The starting design is a nanobody (VHH) of 116 residues that sits on peptide deformylase from unclassified Elusimicrobiota, with CDR2 against a helix and CDR3 reaching into a neighbouring pocket. All effects on binding described here, like the structures themselves, are computed predictions rather than laboratory measurements.

Target: MSLLPIVKMGEPVLRKKTVPVTAFDEALRQILEDMFQTMYAAPGVGLAANQVGLTGRFAVIDVHSEGKRRPMAIINPVIESRSGKIIEEEGCLSIPGFAARIKRSARVRVRAIDQNGLPVVIEGEGLLARCLQHEIDHLNGVFYIDHLSLLQRLRIKREIARRKKSKLF

Starting design: QLQLVESGGGLVQAGGSMRLSCAASGSVDTYAAGWHRQAPGKQRELVAAIFDGRTFYDDSVKGRFTISRDNTKNTVYLQMNSLKVEDTAVYYCARPDPAAFNAAYWGQGTQVTVSS

This is the structural model for those sequences.
């Protein structure tokens, strides 16, 4: 078990669309476990492969509701349907120190492959729905700040540049 | 508003021990917490984390530092044994932000200075 470095906004890998996974083997399961440990230590509830410099189309999520954790891996995920609206604050492990209110679908249906190579359908609501959309965005090279107005996005990018000069990013 | 307050830092001789505390002043997610440190001129780095009863340690502190928590007091601890001069840093605790997923609250930090 090892912690993977989380790449920060500005690194090219974060903007590249991920490549579908075709091999569901022990090497993949080890990578997923390392991603879970990295996510937990950060701390966070979702982490996409390109946030740790990998190019495969997969992510790990562990949200909780009423004190219960629900860890899951989503490999080659596709959002089949979405409905409703929810607006809540989001952060990102690749954009530390920032958060913004982001509109998401309140409910999503996601088809994916799990860590054992088996098909899974995930019906997400609330936090899980938001997290699924957030992580699938990453797999498509999209940050949550891309959903903000141009002015808000430029303010964040300017502050990130300032913090990098002070080694606070 | 959630506030995290680190305490327990100070001056200690190499080979000594110290316990840091991080108290939360509001409702927090009891599932995860972490300690980070920043030495002068360096990037902030993870030291130790706890998540759902699991613990994680940087290799440089493994076997010497222990993270623990007391959820009844909303407090997370870092027990530091066999301290080395290279452990000198400002130590920060972090807890998940319950209002903004994948964001964290950070404390203001407590200075730990290890003298030879």

Numbering runs sequentially along each chain, without an antibody scheme. In the binder's CDR2, A49, F51 and F56 cover the target helix carrying Q37, Y40 and A41, while R54 pairs with target E33. In CDR3, F101 enters the pocket beside target C131 and H134, and N102 hydrogen-bonds to the target backbone. Each variant is made from the template, the best design so far, which is initially this one.

## Variant 1

F51I+A100K+F101T replaces binder residues resting on target Y40, E89 and the pocket, respectively. Predicted affinity is essentially unchanged, and the template stays. I51 spreads over target Q37, Y40 and A41, K100 forms a salt bridge with target E89, and T101 touches less of the pocket. Gains may offset losses, although a shift in the pose complicates that reading.

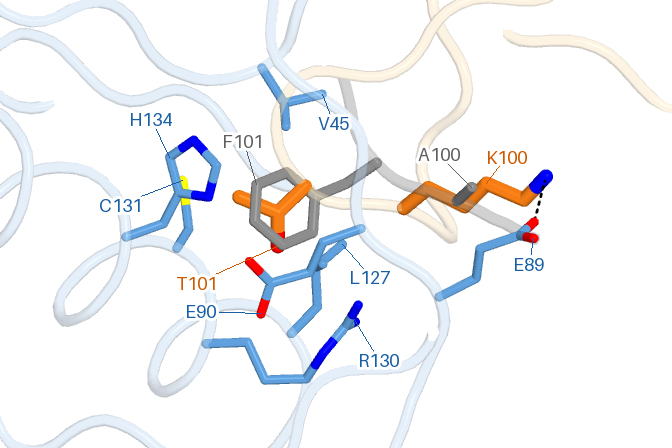
F101T and A100K beside target E89, C131 and H134, with old side chains gray, new ones orange and target residues blue. The close-ups each come from a single predicted structure, whose polar contacts are dashed; the text goes by what most predictions agree on, which may be fewer bonds.

## Variant 2

F51Y+F56I+F101P changes both phenylalanines on the target helix and the one in the pocket. The modelled interface deteriorates, and the edits are dropped. Y51 gains a hydrogen bond to target Q37, but I56 leaves target Y40 and A41, and P101 loses the backbone hydrogen bond to target G91. Proline's constrained backbone may suit the pocket poorly, though its effect is not isolated.

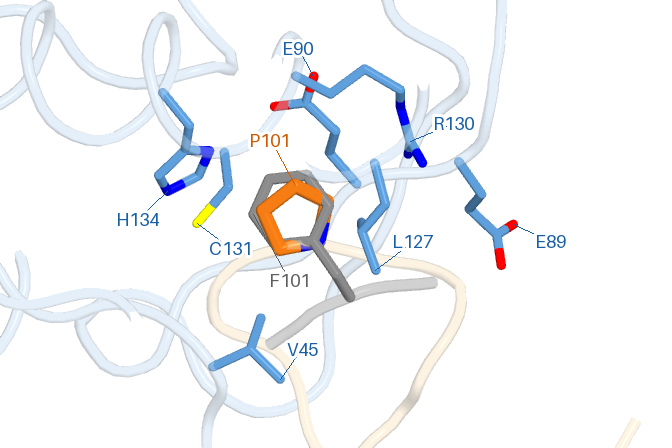
F101P among target E90, L127, R130, C131 and H134.

## Variant 3

In D29N+F51L+A100H, the original D29 has no persistent partner, F51 lies on target Y40, and A100 meets target E89. Predicted affinity falls sharply, leaving the template in place. The binder can no longer be positioned reliably, so there are no contacts to show which edit is responsible.

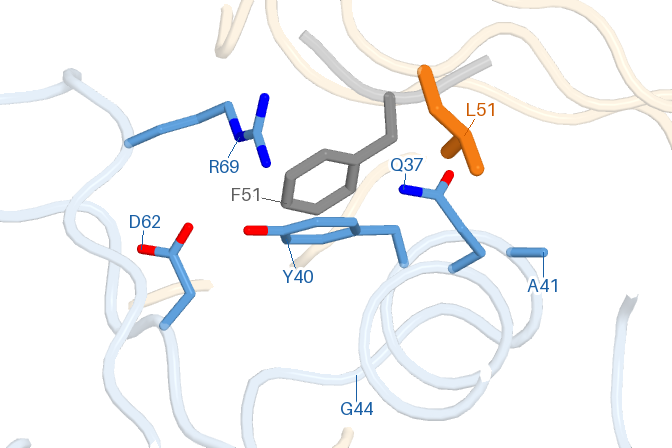
F51L with target Q37, Y40, A41 and R69.

## Variant 4

R54Y replaces the arginine that forms a salt bridge with target E33. This edit alone is predicted to destabilize the complex severely and is not kept. No dependable binding geometry emerges. A neutral ring probably cannot substitute for a long, positively charged side chain near the glutamate.

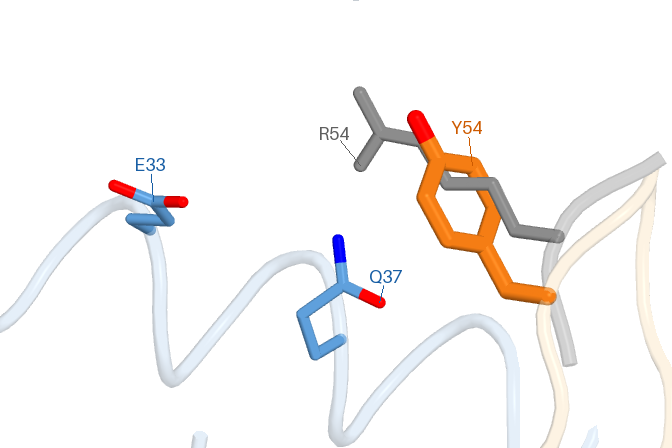
R54Y with target E33 and Q37.

## Variant 5

D29P+F56Y+N102T alters the unengaged D29, the helix-covering F56, and N102, which hydrogen-bonds to the backbone of target V45, G46 and C92. Predicted affinity decreases greatly, and the template stands. The binder's placement becomes uncertain. Threonine may be too short to reproduce the asparagine's bonds, but the other edits could also contribute.

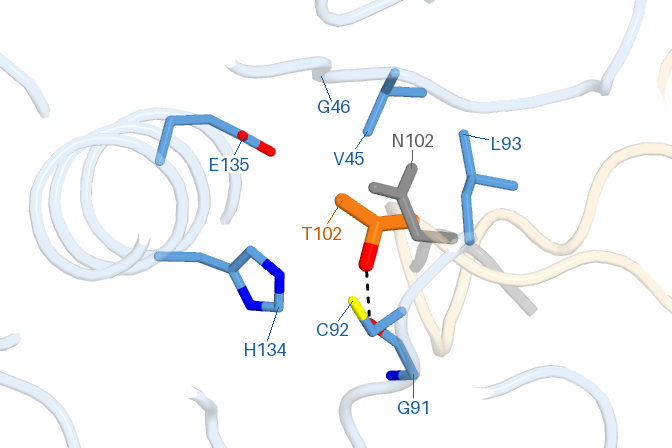
N102T with target V45, G46, C92 and L93.

## Variant 6

F56V+A103L+A104P shrinks a side chain lying on target M1, Q37, Y40 and A41, and replaces alanines that only graze target G91 and P43. The modelled interface improves, and this variant becomes the template.

V56 touches target L3 and Q37, L103 settles on target G91, and P104 fits against target A42, P43 and L93. Binder Y31 also gains contact with target Y40, and binder L46 with target L3. Fuller nonpolar packing along CDR3 plausibly helps, and proline may stiffen the loop, but the credit belongs to the edits as a group.

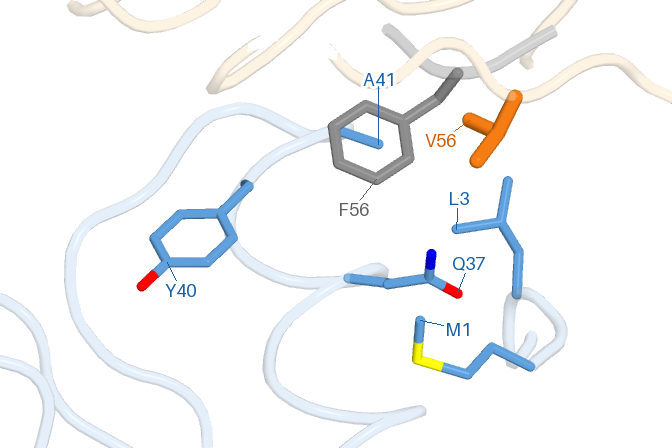
F56V beside target M1, L3, Q37, Y40 and A41.

## Variant 7

F51H+R54W+P96F acts on a template in which F51 contacts target Q37 and Y40, R54 only brushes target E33 and Q37, and P96 rests on target P43. Predicted affinity falls steeply, so the edits are discarded.

H51 meets target Y40 and R69, W54 meets target Q37, and F96 covers target P43 through V45. Binder Y31, however, loses its packing on target Y40 and its hydrogen bond to target R69. The new rings may gain their contacts by displacing more useful ones.

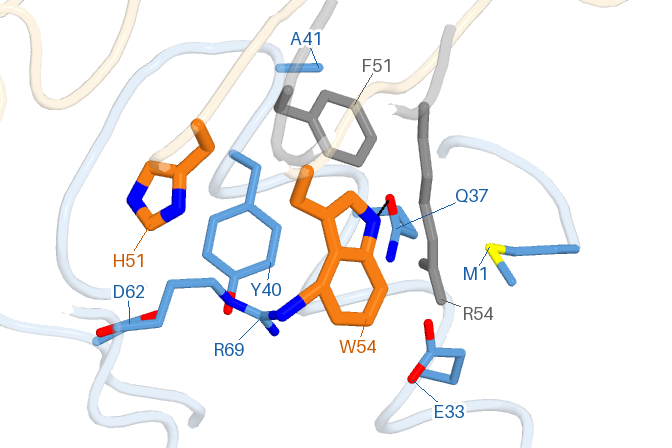
F51H and R54W near target E33, Q37, Y40 and R69.

## Variant 8

R95K exchanges one positive side chain for another at a position that skims target P43. Predicted affinity holds about level, and the template keeps its arginine. The lysine is just as marginal a contact, which probably explains the indifference.

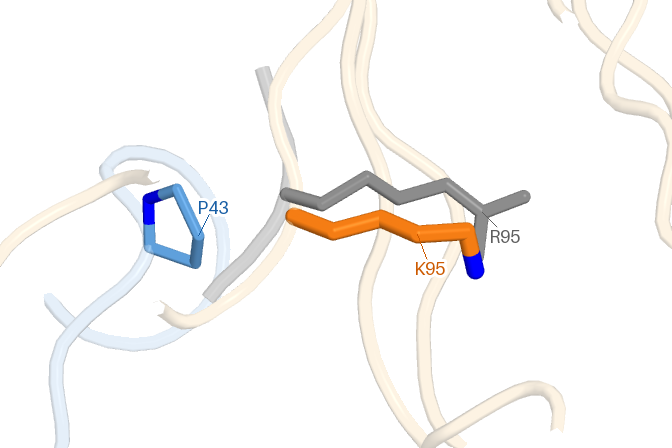
R95K next to target P43.

## Variant 9

A32F+F101N+L103F edits A32, loosely adjacent to target Y40 and P43, along with F101 in the pocket and L103 on target G91. The modelled interface deteriorates markedly, and nothing is carried forward. F32 gains packing on target Y40, A41 and P43, but N101 gives up target V45, L127, R130 and H134, and F103 moves to target F98 and A99. An underfilled pocket is one likely cost.

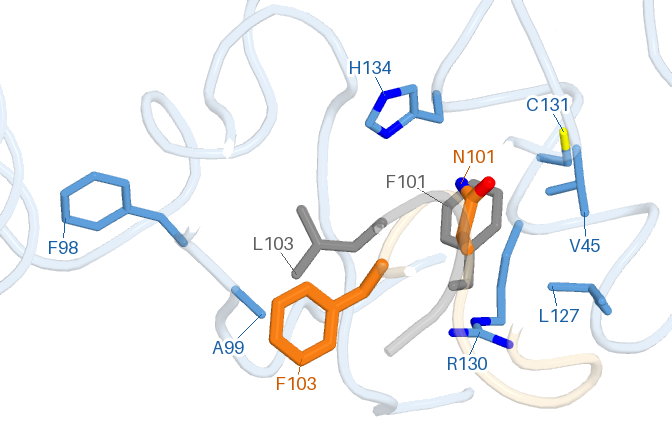
F101N and L103F with target F98, A99, C131 and H134.

## Variant 10

Y31E+F51M+R95M removes a tyrosine that lies against target Y40, H64 and R69 and hydrogen-bonds to the last. It also changes F51, on target Q37 and Y40, and the peripheral R95. The combination is predicted to destabilize the complex and is set aside. E31 finds no lasting partner, M51 trades target Q37 for R69, and M95 stays peripheral. Losing the tyrosine's contacts with little in return may explain the result.

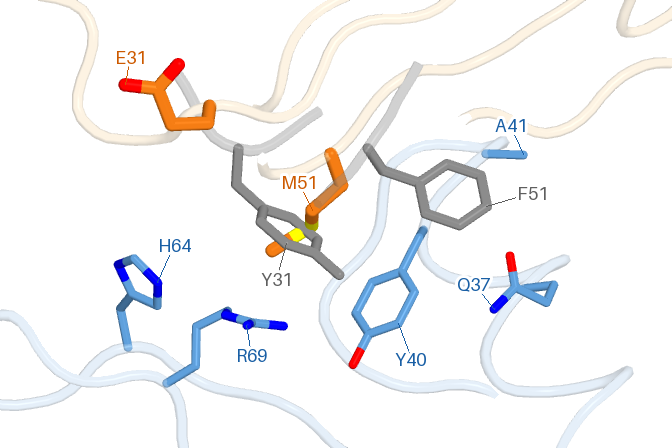
F51M and Y31E near target Q37, Y40, H64 and R69.

## Variant 11

Y31I+F51M+R95N changes the same residues, the two rings flanking target Y40 and the arginine near target P43. Predicted affinity decreases, and the template is retained. I31 keeps only target R69, M51 keeps only target Y40, and N95 hardly engages. Contacts gained elsewhere, including binder A32 on target Y40, apparently do not make up for the thinner packing.

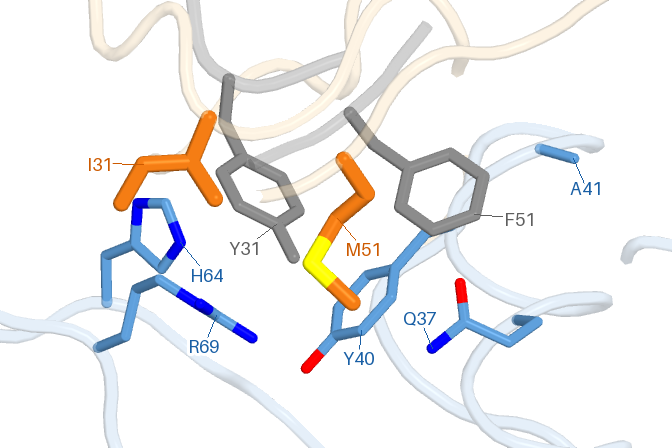
Y31I and F51M near target Q37, Y40, H64 and R69.

## Variant 12

F101I replaces the ring surrounded by target V45, E90, L127, R130, C131 and H134. Predicted affinity rises, and the edit joins the template.

I101 retains target E90, R130, C131 and H134 and the backbone hydrogen bond to target G91. Elsewhere, binder D29 bonds to target H64, binder Q43 reaches target F169, and binder N102 regains target L93. Since isoleucine touches less of the pocket than phenylalanine, its advantage may be a compact hydrophobic shape that lets the rest of the binder settle.

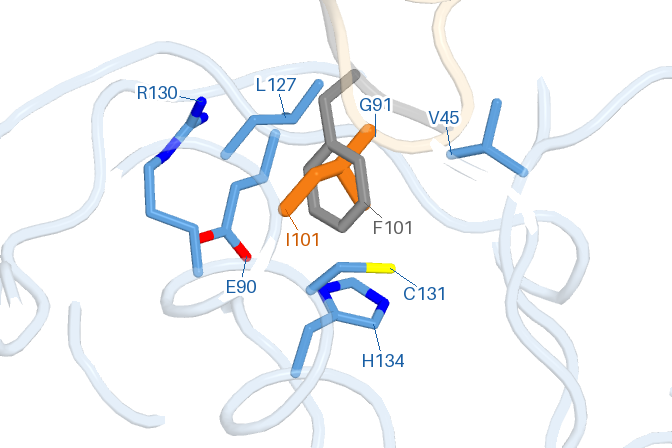
F101I among target E90, G91, R130, C131 and H134.

## Variant 13

I101N puts a polar side chain of similar size in place of the isoleucine against target E90, R130, C131 and H134. The modelled interface deteriorates, so isoleucine stays. N101 adds a hydrogen bond to target H134 but no longer packs against target R130, and binder L103 loses target E90. Burying an amide means stripping water from it, a cost the new bond probably fails to repay.

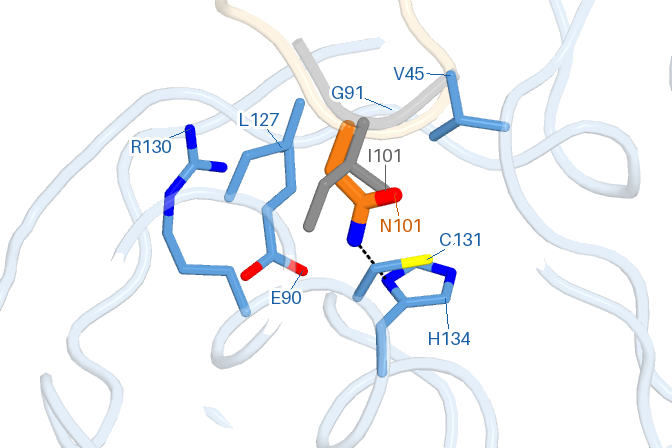
I101N among target E90, R130, C131 and H134.

## Variant 14

D29S+F51Y+I101P changes the aspartate bonded to target H64, the ring on target Q37 and Y40, and the pocket isoleucine. A large fall in predicted affinity leaves the template as it is.

S29 loses the bond to target H64, while Y51 gains one to target Q37. P101 keeps a backbone bond to target G91 here, but exchanges target H134 for L127. These modest changes do not readily explain so large an effect. F51Y also accompanies proline in variant 2, so their contributions cannot be separated.

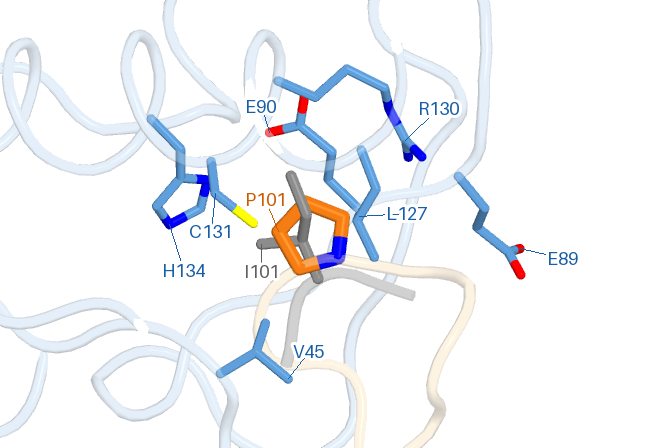
I101P among target E90, L127, R130, C131 and H134.

## Variant 15

R54I+A100L+I101K replaces the arginine paired with target E33, an alanine now grazing target V45 and L127, and the pocket isoleucine. The edits are predicted to destabilize the complex strongly and are rejected. With no trustworthy pose, the cause is conjectural: the charge facing target E33 is gone, and lysine would bring a charge into the pocket close to target R130.

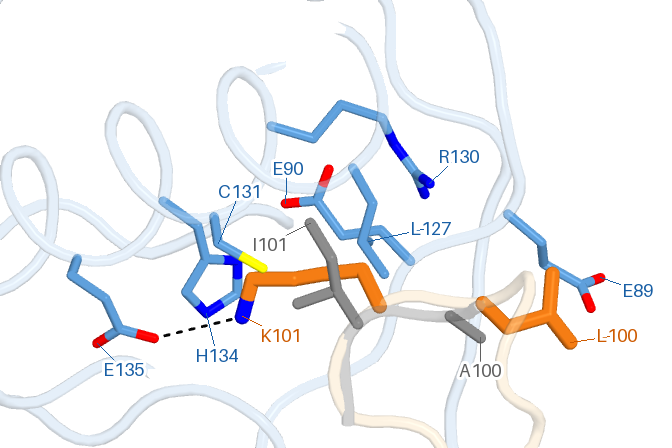
I101K and A100L with target E89, E90, L127 and R130.

## Variant 16

R54L+N102L+L103F alters the partner of target E33, the asparagine bonded to target V45 and G46, and the leucine on target E89, E90, G91 and A99. Predicted affinity decreases drastically, and the template is unchanged. No convincing arrangement of the complex results. Leucine's side chain can supply neither a salt bridge nor hydrogen bonds, so the binder may lose polar anchors in both loops at once.

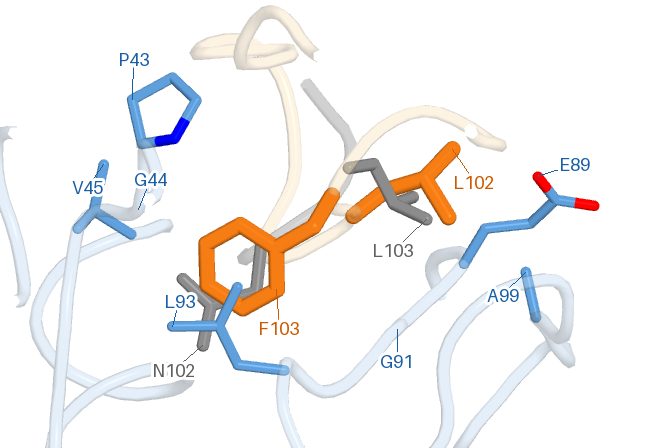
N102L and L103F with target V45, E89, G91, L93 and A99.

## Variant 17

In Y31N+A32P+A99E, the outgoing tyrosine touches target Y40 and bonds to target R69, while binder A32 and A99 scarcely reach target Y40 and L127, respectively. Predicted affinity increases, and all three edits enter the template.

N31 makes little contact, but P32 takes over the packing on target Y40, and E99 hydrogen-bonds to target H64. This compensation may be why the tyrosine is dispensable here, unlike in variants 10 and 11, although none of the edits is tested alone.

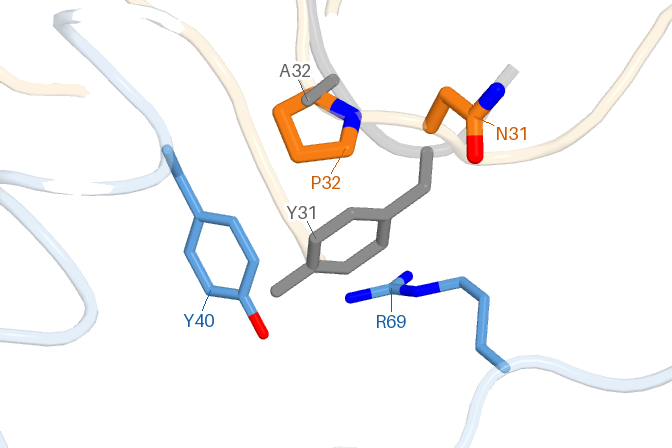
Y31N and A32P beside target Y40 and R69.

## Variant 18

D97N+N102L+L103F changes an aspartate at the edge of target V45, the asparagine bonded to target V45 and G46, and the leucine across target E89 to G91 and A99. The modelled interface deteriorates substantially, and the edits are not adopted.

N97 remains marginal. L102 lies against target G44 and G91 to L93 without the asparagine's hydrogen bonds, and F103 has no stable contact. Because binder R54 is intact this time, the result suggests that the pair of CDR3 edits shared with variant 16 is itself costly.

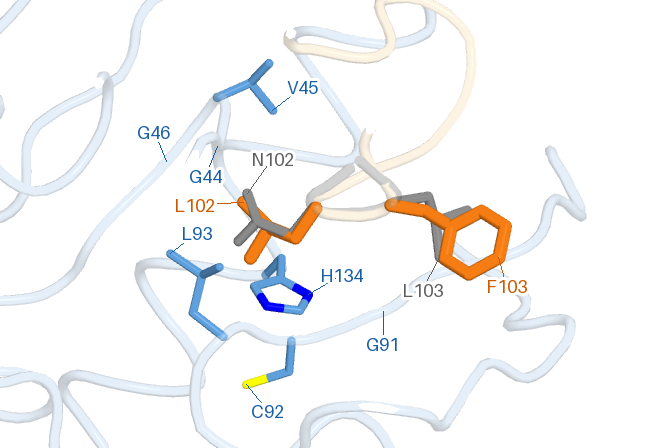
N102L and L103F with target G44, V45, G46, G91 and L93.

## The final design

The best design overall is variant 17, which carries Y31N+A32P+F56V+A99E+F101I+A103L+A104P. Its predicted affinity is far above that of the start, and its interface is modelled with confidence.

Final design: QLQLVESGGGLVQAGGSMRLSCAASGSVDTNPAGWHRQAPGKQRELVAAIFDGRTVYDDSVKGRFTISRDNTKNTVYLQMNSLKVEDTAVYYCARPDPEAINLPYWGQGTQVTVSS

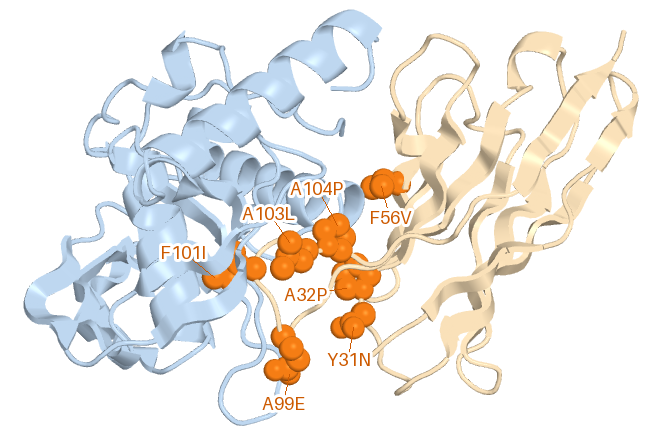
The final complex, with the target pale blue, the binder pale orange and side chains that differ from the start as orange spheres.

## What the target wants

The predictions favor a CDR3 that combines hydrophobic fit with hydrogen bonds to the target backbone. At binder position 101, isoleucine suits the pocket at target C131 and H134 better than phenylalanine or asparagine, as single edits show. Grouped edits support an asparagine at 102 for the backbone of target V45 and G46, a leucine at 103 along target E89 to G91, and a proline at 104 on target P43. They also support a glutamate at binder position 99, facing target H64.

Along the helix, the predictions favor binder F51 and P32 around target Y40, a small nonpolar V56 against target L3, and R54 near target E33, even though that salt bridge is not present in every template.

They argue against replacing binder R54 or N102, and against removing Y31 without compensating contacts. Proline or lysine at 101 and phenylalanine at 103 also look unfavorable, though each is seen only in combination. Extra bulk or an added hydrogen bond is no assurance of higher predicted affinity when it comes at the expense of the surrounding fit.